Engineer: The target is an ATPase from Bacillales, possibly just one domain of it: MEKVKSQIEGKTLVVERSFNAPRALVFEAFSTPAHLEAWWGPAGWKTEVRTFEFEPGGTWHYKMTCVDKEQGDYYGMESWGKSTFLEIDPHRKIVYTDAFSDADGHVNPELPVMTITNEFVDIPNGTLFISRSEFTDAESLQQVVEMGAVEGFSSQLERLDAIVSR

The starting minibinder is: MKTLADAYTGEDKKIYEEAMKEVIRLRKQGLTPAETLKEIKRTTDDPDYYDAAYANLEFLAHLFN

In silico complex, binder last:
Amino acid sequence: MEKVKSQIEGKTLVVERSFNAPRALVFEAFSTPAHLEAWWGPAGWKTEVRTFEFEPGGTWHYKMTCVDKEQGDYYGMESWGKSTFLEIDPHRKIVYTDAFSDADGHVNPELPVMTITNEFVDIPNGTLFISRSEFTDAESLQQVVEMGAVEGFSSQLERLDAIVSR
Amino acid sequence: MKTLADAYTGEDKKIYEEAMKEVIRLRKQGLTPAETLKEIKRTTDDPDYYDAAYANLEFLAHLFN
């Protein structure tokens, strides 16, 4: 059974998960390069943070590399991302864009840009994490969900849980 | 830009859309992203189709597959 709840609201994917950890600790996992390198990305991939300017208007530039030889043609694949932080409310909310880039940080204008809002809400015995990812349109969101985006995000959040529960 | 397919025009857009449909079909059968790419490589001789499937799955990897 998945601990993640998900729903589609127009062109926004809403994903919710609780963590048995204080809000500040869950928030720190999104705001610390060393933490992001420990849990960000698909299973079998390694994340390396190149730039991390955690402030409104700041840049997050990172590489994910498949290091799992069992994944066939994925082994050795690199994917670069470049995000811009739009809003940071400490321990409560992070809003950022996420775009595809190259190694030099040039955004690929041919590929979509998503806007993500992550919220961290106190609940009894922990934190409710709510992620809203706004896609270009409802059709593109549906296609990404049908390709398994919720399953992938759930897998990442399990790794995050392992970090904040320790 | 509205979708990943909109990054492509003409015949390339069609190949990208067809590859995306096949990726979705295989993912719904329970194949992992890596297994999906392997199966498409096995069943096509068209390198443009394979590249389109690869691009769809690279996009998914970026979005947490």
């Amino acid at each position: 059974m998945e601990k993640v709840k998900s729903q589609i609201e127009g062109k926004t994917l809403v994903v919710e998960r609780s963590f048995n950890a204080p809000r500040a600790l869950v928030f720190e996992a999104f705001s610390t390069p060393a933490h992001l390198e420990a849990w960000w990305g698909p299973a079998g991939w390694k994340t390396e943070v190149r730039t991390f300017e955690f402030e409104p208007g700041g840049t997050w530039h990172y590489k994910m590399t498949c290091v799992d030889k069992e994944q066939g043609d994925y082994y050795g694949m690199e994917s670069w991302g470049k995000s811009t932080f739009l809003e940071i409310d400490p321990h409560r909310k992070i809003v950022y864009t996420d775009a595809f880039s190259d190694a030099d940080g040039h955004v690929n204008p041919e590929l979509p840009v998503m806007t993500i809002t992550n919220e961290f809400v106190d609940i009894p015995n922990g934190t409710l994490f709510i992620s809203r990812s706004e896609f270009t349109d409802a059709e593109s969101l549906q296609q990404v969900v049908e390709m398994g985006a919720v399953e992938g995000f759930s897998s990442q959040l399990e790794r995050l849980d392992a970090i904040v529960s320790r | 830009m509205k979708t990943l397919a909109d990054a492509y025009t003409g015949e390339d857009k069609k190949i990208y859309e067809e590859a995306m449909k096949e990726v979705i079909r295989l993912r719904k059968q329970g194949l992992t992203p890596a297994e999906t790419l392997k199966e498409i490589k096995r069943t096509t001789d068209d390198p443009d189709y394979y590249d389109a499937a690869y691009a769809n799955l690279e996009f998914l990897a970026h979005l947490f597959n």

Analyst: All structures and binding effects here are predicted rather than measured, and may be mistaken.

Engineer: Binder F64 rests against target F153 and shares a backbone hydrogen bond with it. How does F64L compare with the starting template?

Analyst: It probably underperforms. L64 trades F153 for contact with target A149 and a backbone hydrogen bond to Q156. The aromatic ring likely fills this site better.

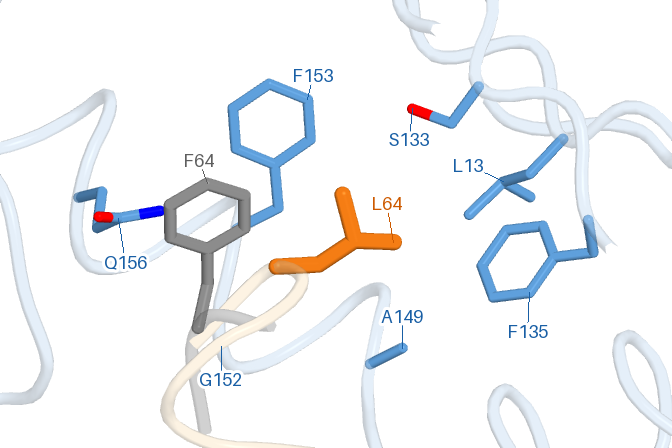
F64L near target A149, F153 and Q156, with the old side chain gray, the new orange and target residues blue. The close-ups each come from a single predicted structure, whose polar contacts are dashed; the text follows the consensus of the predictions, so the two can differ.

Engineer: Binder A7 touches target E110, and binder A61 touches target W45. Do A7Q and A61I improve binding?

Analyst: Yes, in the prediction, and both enter the template. Q7 only grazes the target, while I61, on helix 3, reaches target Y74 as well as W45. Extra packing against these rings may explain the gain, though neither substitution is isolated.

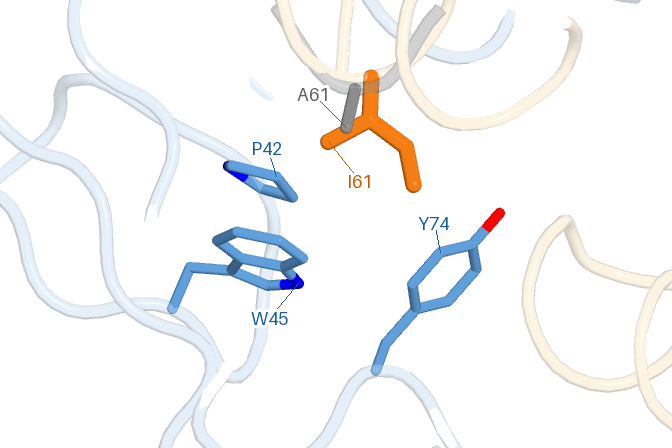
A61I beside target P42, W45 and Y74.

Engineer: Binder Y54 lies against target D73, Y74 and M77, while binder H62 hydrogen-bonds to target S79 and touches F100. Is Y54R with H62I a downgrade?

Analyst: Yes, a predicted downgrade. R54 gives up target M77, I62 cannot make histidine's hydrogen bond, and binder F64 loses some packing. Either substitution could be responsible.

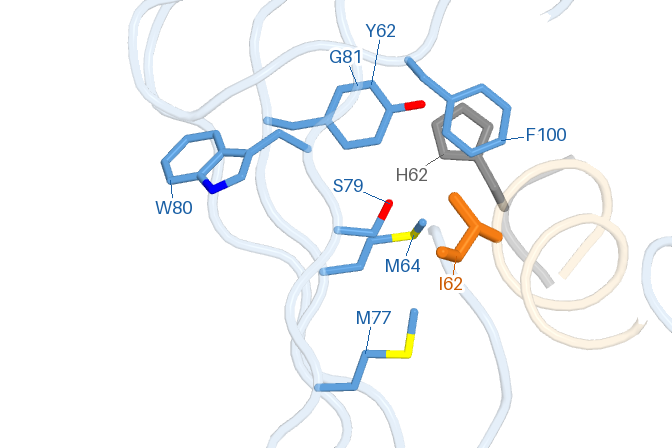
H62I among target M64, S79 and F100.

Engineer: Binder E58 leans on target M77. Does E58M tighten or loosen the modelled complex?

Analyst: Neither, so the template keeps E58. Methionine turns to target W45 and Y74, apparently exchanging one contact for others of similar worth.

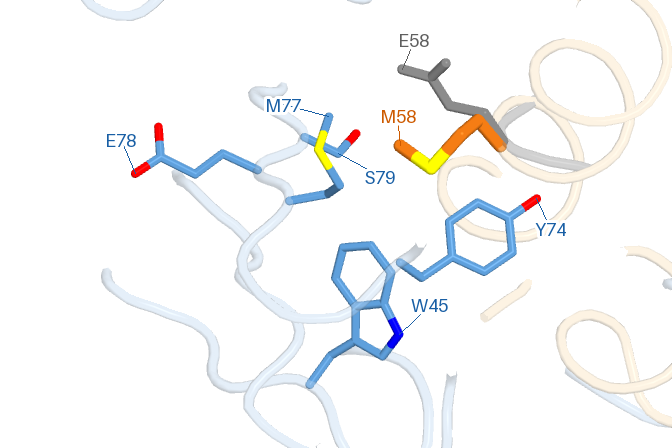
E58M near target W45, Y74 and M77.

Engineer: Binder L37 and L57 both contact target Y74. How does L37A with L57A compare with the template?

Analyst: It probably does worse. A57 still meets the tyrosine, but A37 hardly reaches it. The shorter side chains likely leave the ring less covered.

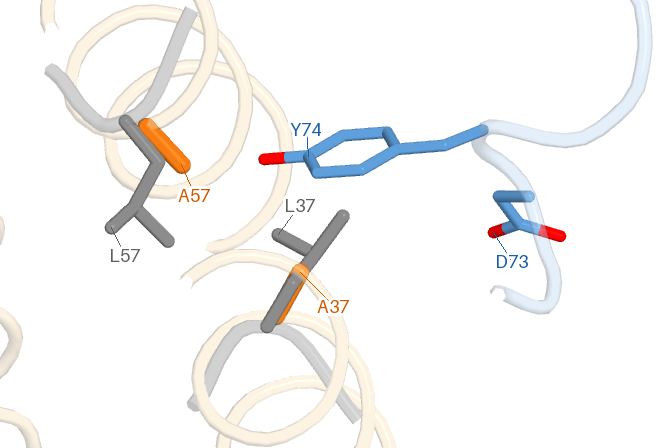
L37A and L57A beside target D73 and Y74.

Engineer: Binder R27 lies along target M147 and hydrogen-bonds to its backbone. Does R27G improve binding when paired with L37I, at the contact with target Y74?

Analyst: No, predicted binding is far worse. The binder cannot be placed reliably, so there are no new contacts to read. Glycine cannot supply arginine's hydrogen bond and may destabilize helix 1, but L37I could contribute too.

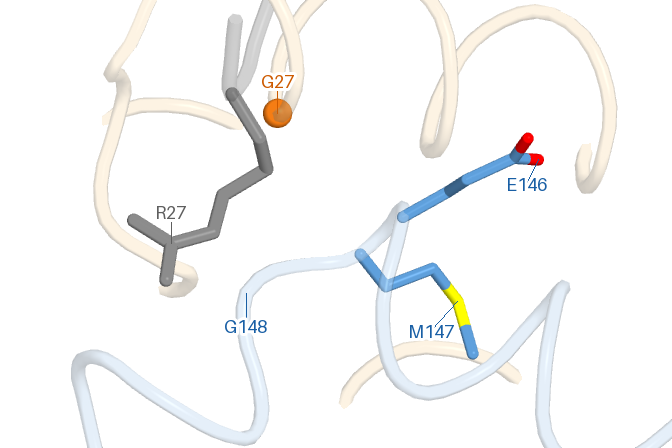
R27G with target E146, M147 and G148.

Engineer: Target D73 takes a salt bridge from binder K41 and a hydrogen bond from binder Y50. Should K41R with Y50K count as a downgrade?

Analyst: Yes, by the prediction. R41 touches the aspartate without a salt bridge, and K50 finds no stable partner. Positive charge alone seems insufficient here, and the geometry of the donors probably matters.

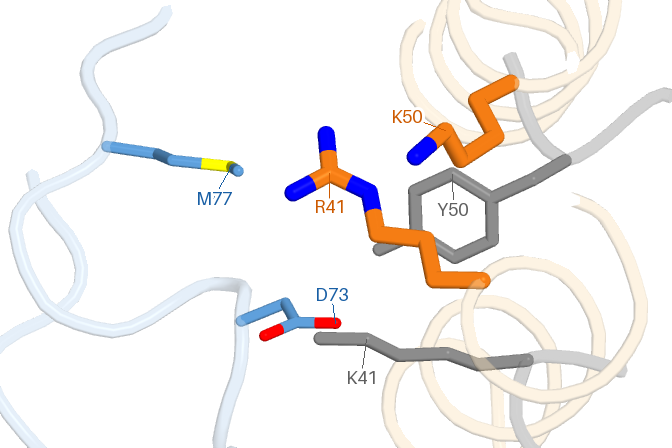
K41R and Y50K near target D73 and M77.

Engineer: Binder V23 sits on target M147, as binder L37 does on target Y74. Do V23I and L37F tighten or loosen the complex?

Analyst: They loosen it in the model. I23 keeps its contact and F37 adds target D73, but binder Y50 and Y54 lose their hydrogen bonds to that loop. The larger ring may crowd it, although V23I cannot be excluded.

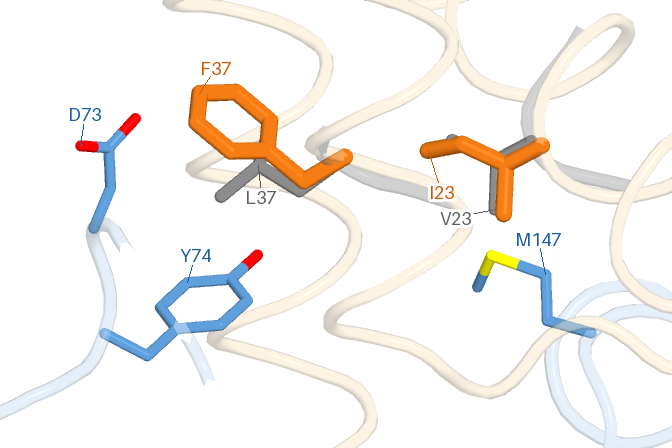
L37F and V23I with target D73, Y74 and M147.

Engineer: Binder M1 brushes target T136 and D137, and binder R27 holds target M147. How does M1N with R27Q fare?

Analyst: It probably matches the template, which stays unchanged. N1 remains peripheral, and Q27 preserves both the packing and the hydrogen bond to the target backbone. That suggests a long donor can serve without a charge.

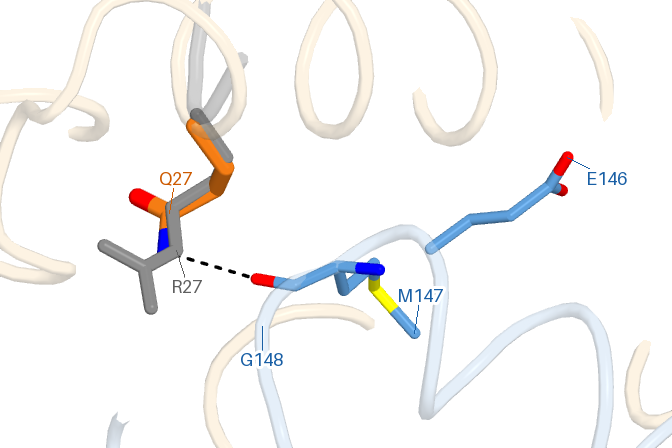
R27Q beside target E146, M147 and G148.

Engineer: R27T changes that same partner of target M147, and E58V changes a contact with target M77. Does the pair improve binding?

Analyst: No, binding is expected to be much worse, and no dependable arrangement emerges. Threonine may be too short for the hydrogen bond, and both new residues are beta-branched, which helices tend to disfavor. Their effects cannot be separated.

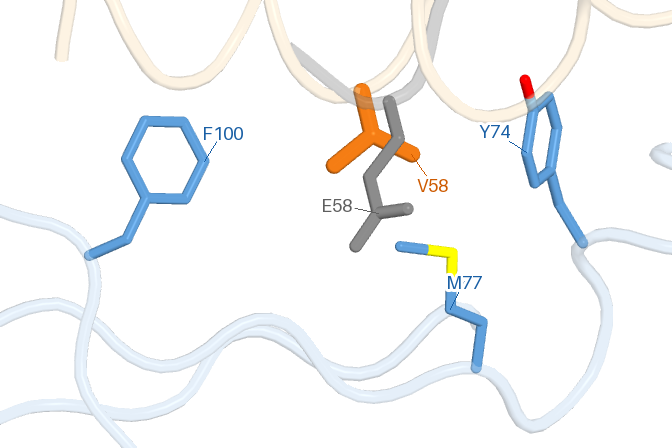
E58V, with the variant laid onto the earlier design's pose, near target Y74, M77 and F100.

Engineer: Binder N56 skims target M147, while binder F59 contacts target F100, P112 and V144. Is N56A with F59I a downgrade?

Analyst: No, it is a large predicted upgrade and becomes the template. A56 still only skims the methionine, and I59 settles against target F100 and L111. The binder's N-terminus also gains backbone hydrogen bonds, from K2 to target S140 and from L4 to target Q143. Smaller side chains may let the binder seat differently, but the credit belongs to the pair.

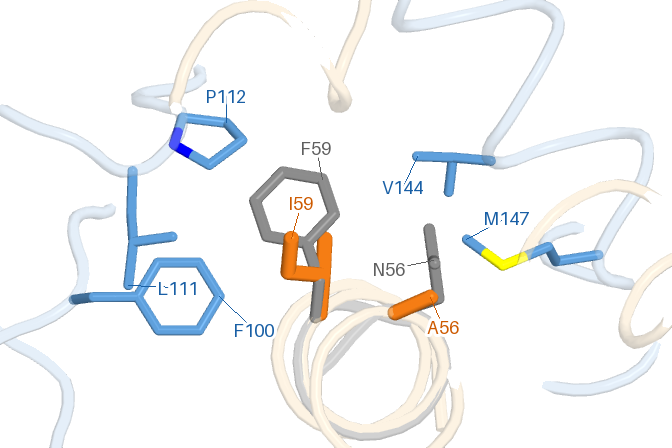
F59I and N56A among target F100, L111, P112, V144 and M147.

Engineer: Binder M1 now lightly touches the target loops around P112 and D137, and binder Y50 still bonds to target D73. Do M1I and Y50K tighten or loosen the complex?

Analyst: The computed complex loosens. Neither new residue holds a lasting contact, and those N-terminal hydrogen bonds disappear. Both trials containing Y50K lose ground, which points to the tyrosine without isolating it.

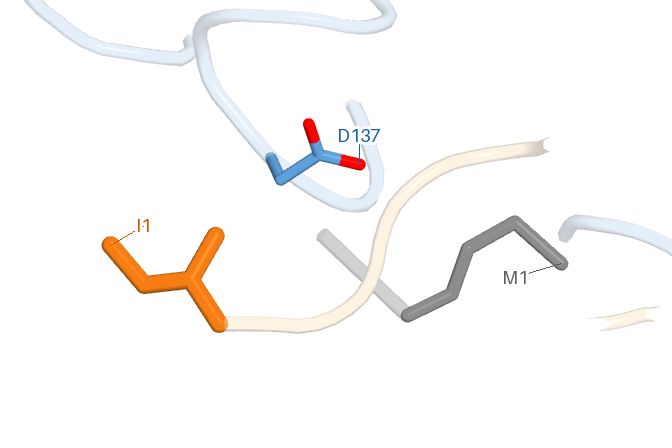
M1I near target D137, with the old binder laid onto the new pose.

Engineer: Binder L63 nestles among target F100, M114 and F135. How does L63R compare with the template?

Analyst: It probably underperforms by a wide margin. Arginine gains a salt bridge to target D98 and a hydrogen bond to the backbone of P112, but leaves both aromatic rings, and the N-terminal hydrogen bonds are lost. The new polar contacts likely cannot repay the cost of burying a charge in a hydrophobic pocket.

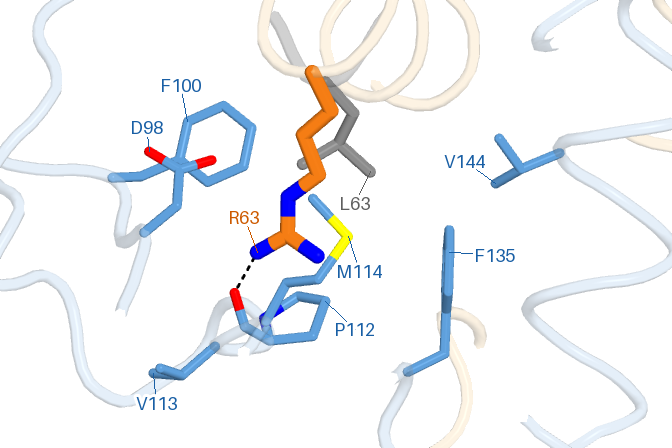
L63R among target D98, F100, P112, M114 and F135.

Engineer: Binder L57 now scarcely meets target Y74, while binder F64 fills a pocket including target L13, M114, F135 and F153. Do L57G and F64K improve binding?

Analyst: No, they weaken predicted binding. G57 stays marginal. K64 keeps the backbone bond to target F153 and hydrogen-bonds to S133, but loses L13, F135 and V144. As with F64L, the missing ring is a plausible cause, though glycine may also weaken helix 3.

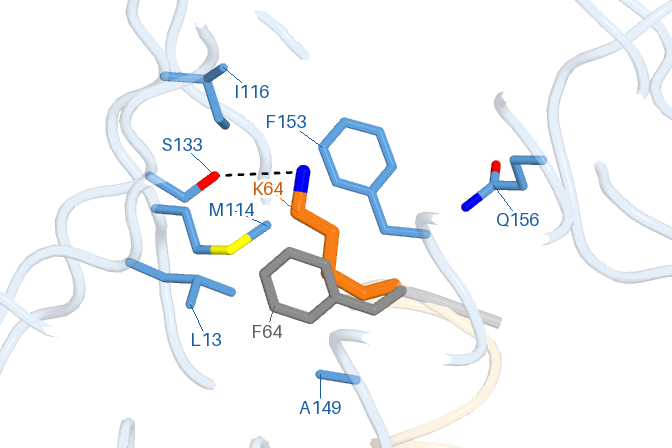
F64K among target L13, M114, S133, F153 and Q156.

Engineer: Binder M20, on helix 1, touches target M147. Is M20L a step down?

Analyst: No, it is a predicted step up, and the template takes it. L20 contacts both target Q143 and M147, while binder T3 and L4 gain packing on the same target helix. Leucine's compact, less flexible shape may suit that surface.

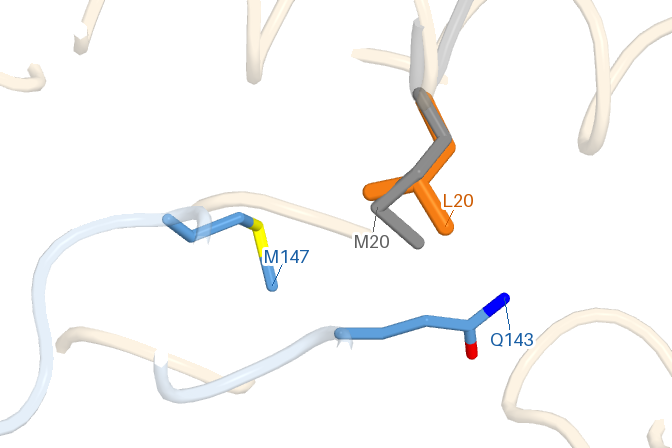
M20L beside target Q143 and M147.

Engineer: Binder A56 makes only glancing contact with target M147. Does A56M tighten or loosen the complex?

Analyst: It loosens the modelled complex. M56 makes no firmer contact, and binder I59 loses target L111. The added bulk may disturb neighboring packing while offering nothing in return.

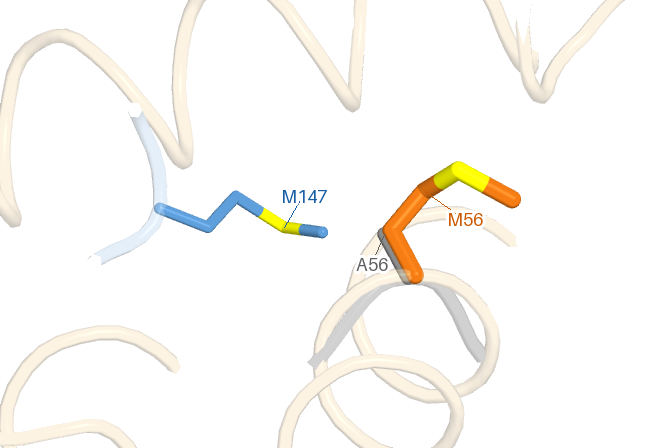
A56M beside target M147.

Engineer: Binder K2 touches target D137 and shares a backbone bond with S140, while binder I24 rests on target E146. How do K2Y and I24N fare?

Analyst: They probably fall far below the template. Y2 retains a backbone bond to target S140 and N24 hydrogen-bonds to target E146, but binder L4 and R27 lose packing. Asparagine may support this edge poorly, though the contacts do not fully explain so large a drop.

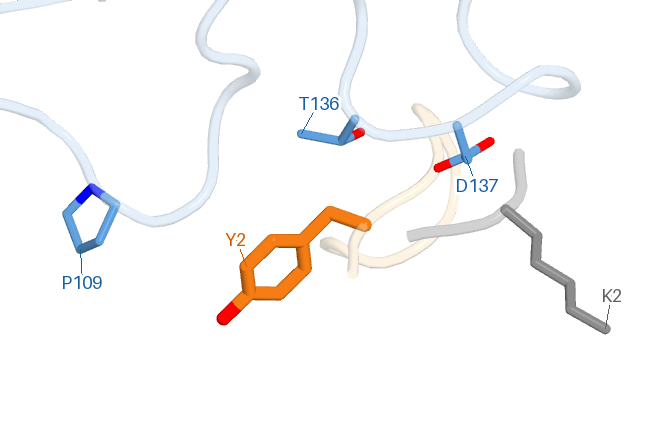
K2Y near target P109, T136 and D137, with the old binder laid onto the new pose.

Engineer: Binder A34 meets target Q71, and binder L60 covers target M147, G148 and A149. Do A34L and L60I improve binding?

Analyst: No, computed binding worsens. L34 adds target Y74 and I60 keeps the same partners, while binder I59 slips off target L111. These small changes leave the cause unclear.

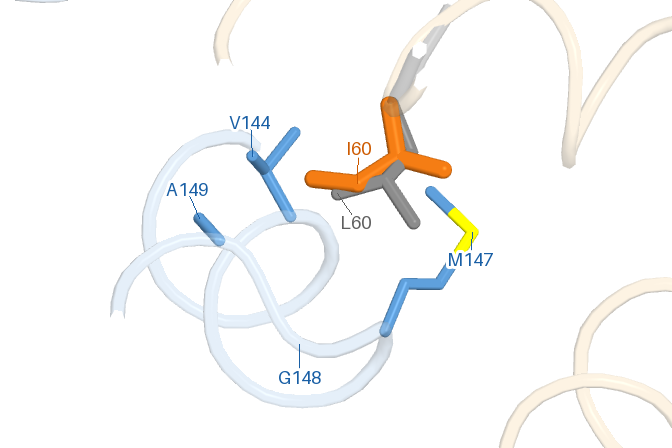
L60I near target V144, M147, G148 and A149.

Engineer: Binder K28 forms a salt bridge with target E146. Is K28F a downgrade?

Analyst: No, the prediction is essentially a lateral move, so K28 stays. Phenylalanine lies against the glutamate instead, suggesting that this salt bridge is replaceable.

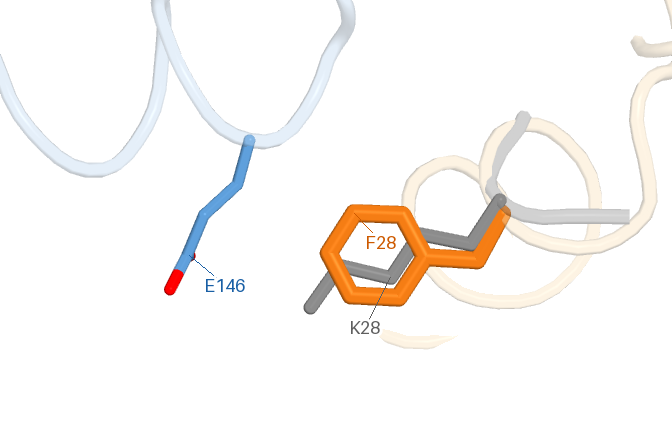
K28F beside target E146.

Engineer: Which design comes out best?

Analyst: The one carrying A7Q, M20L, N56A, F59I and A61I. It is predicted to bind far better than the start, with a confidently modelled interface.

Its sequence is: MKTLADQYTGEDKKIYEEALKEVIRLRKQGLTPAETLKEIKRTTDDPDYYDAAYAALEILIHLFN

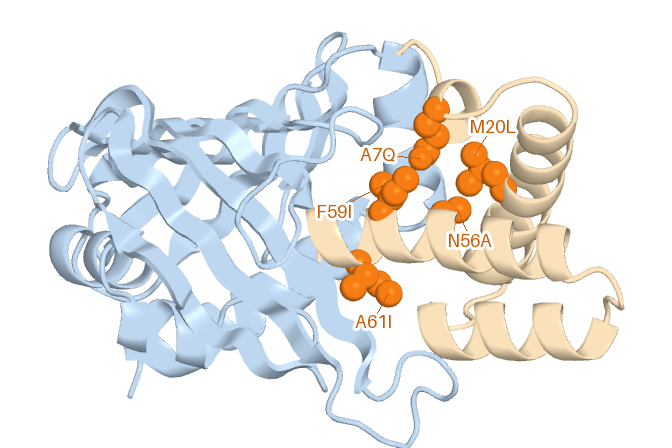
The whole final complex, with the target pale blue, the binder pale orange and side chains that differ from the start as orange spheres.

Engineer: What does this target want from a binder?

Analyst: The predictions favor a hydrophobic core at the end of helix 3. The clearest cases are binder L63, against target F100, M114 and F135, and aromatic F64 in the adjoining pocket. Nearby, they favor a small residue at binder position 56. On evidence from paired substitutions, they also favor isoleucine at 59 and 61 and keeping L60 and H62.

On one flank, target Q143 and M147 suit leucine at binder position 20, and the backbone of M147 appears to want a long donor, arginine or glutamine, at 27. On the other, target D73 and Y74 seem best served by binder L37, K41, Y50 and Y54. Binder positions 28 and 58 each tolerate a hydrophobic replacement, phenylalanine and methionine respectively.

The predictions argue against charge in the core pockets, bulk at 56 and short residues at 27. New hydrogen bonds or salt bridges look like a poor exchange here when they cost hydrophobic packing.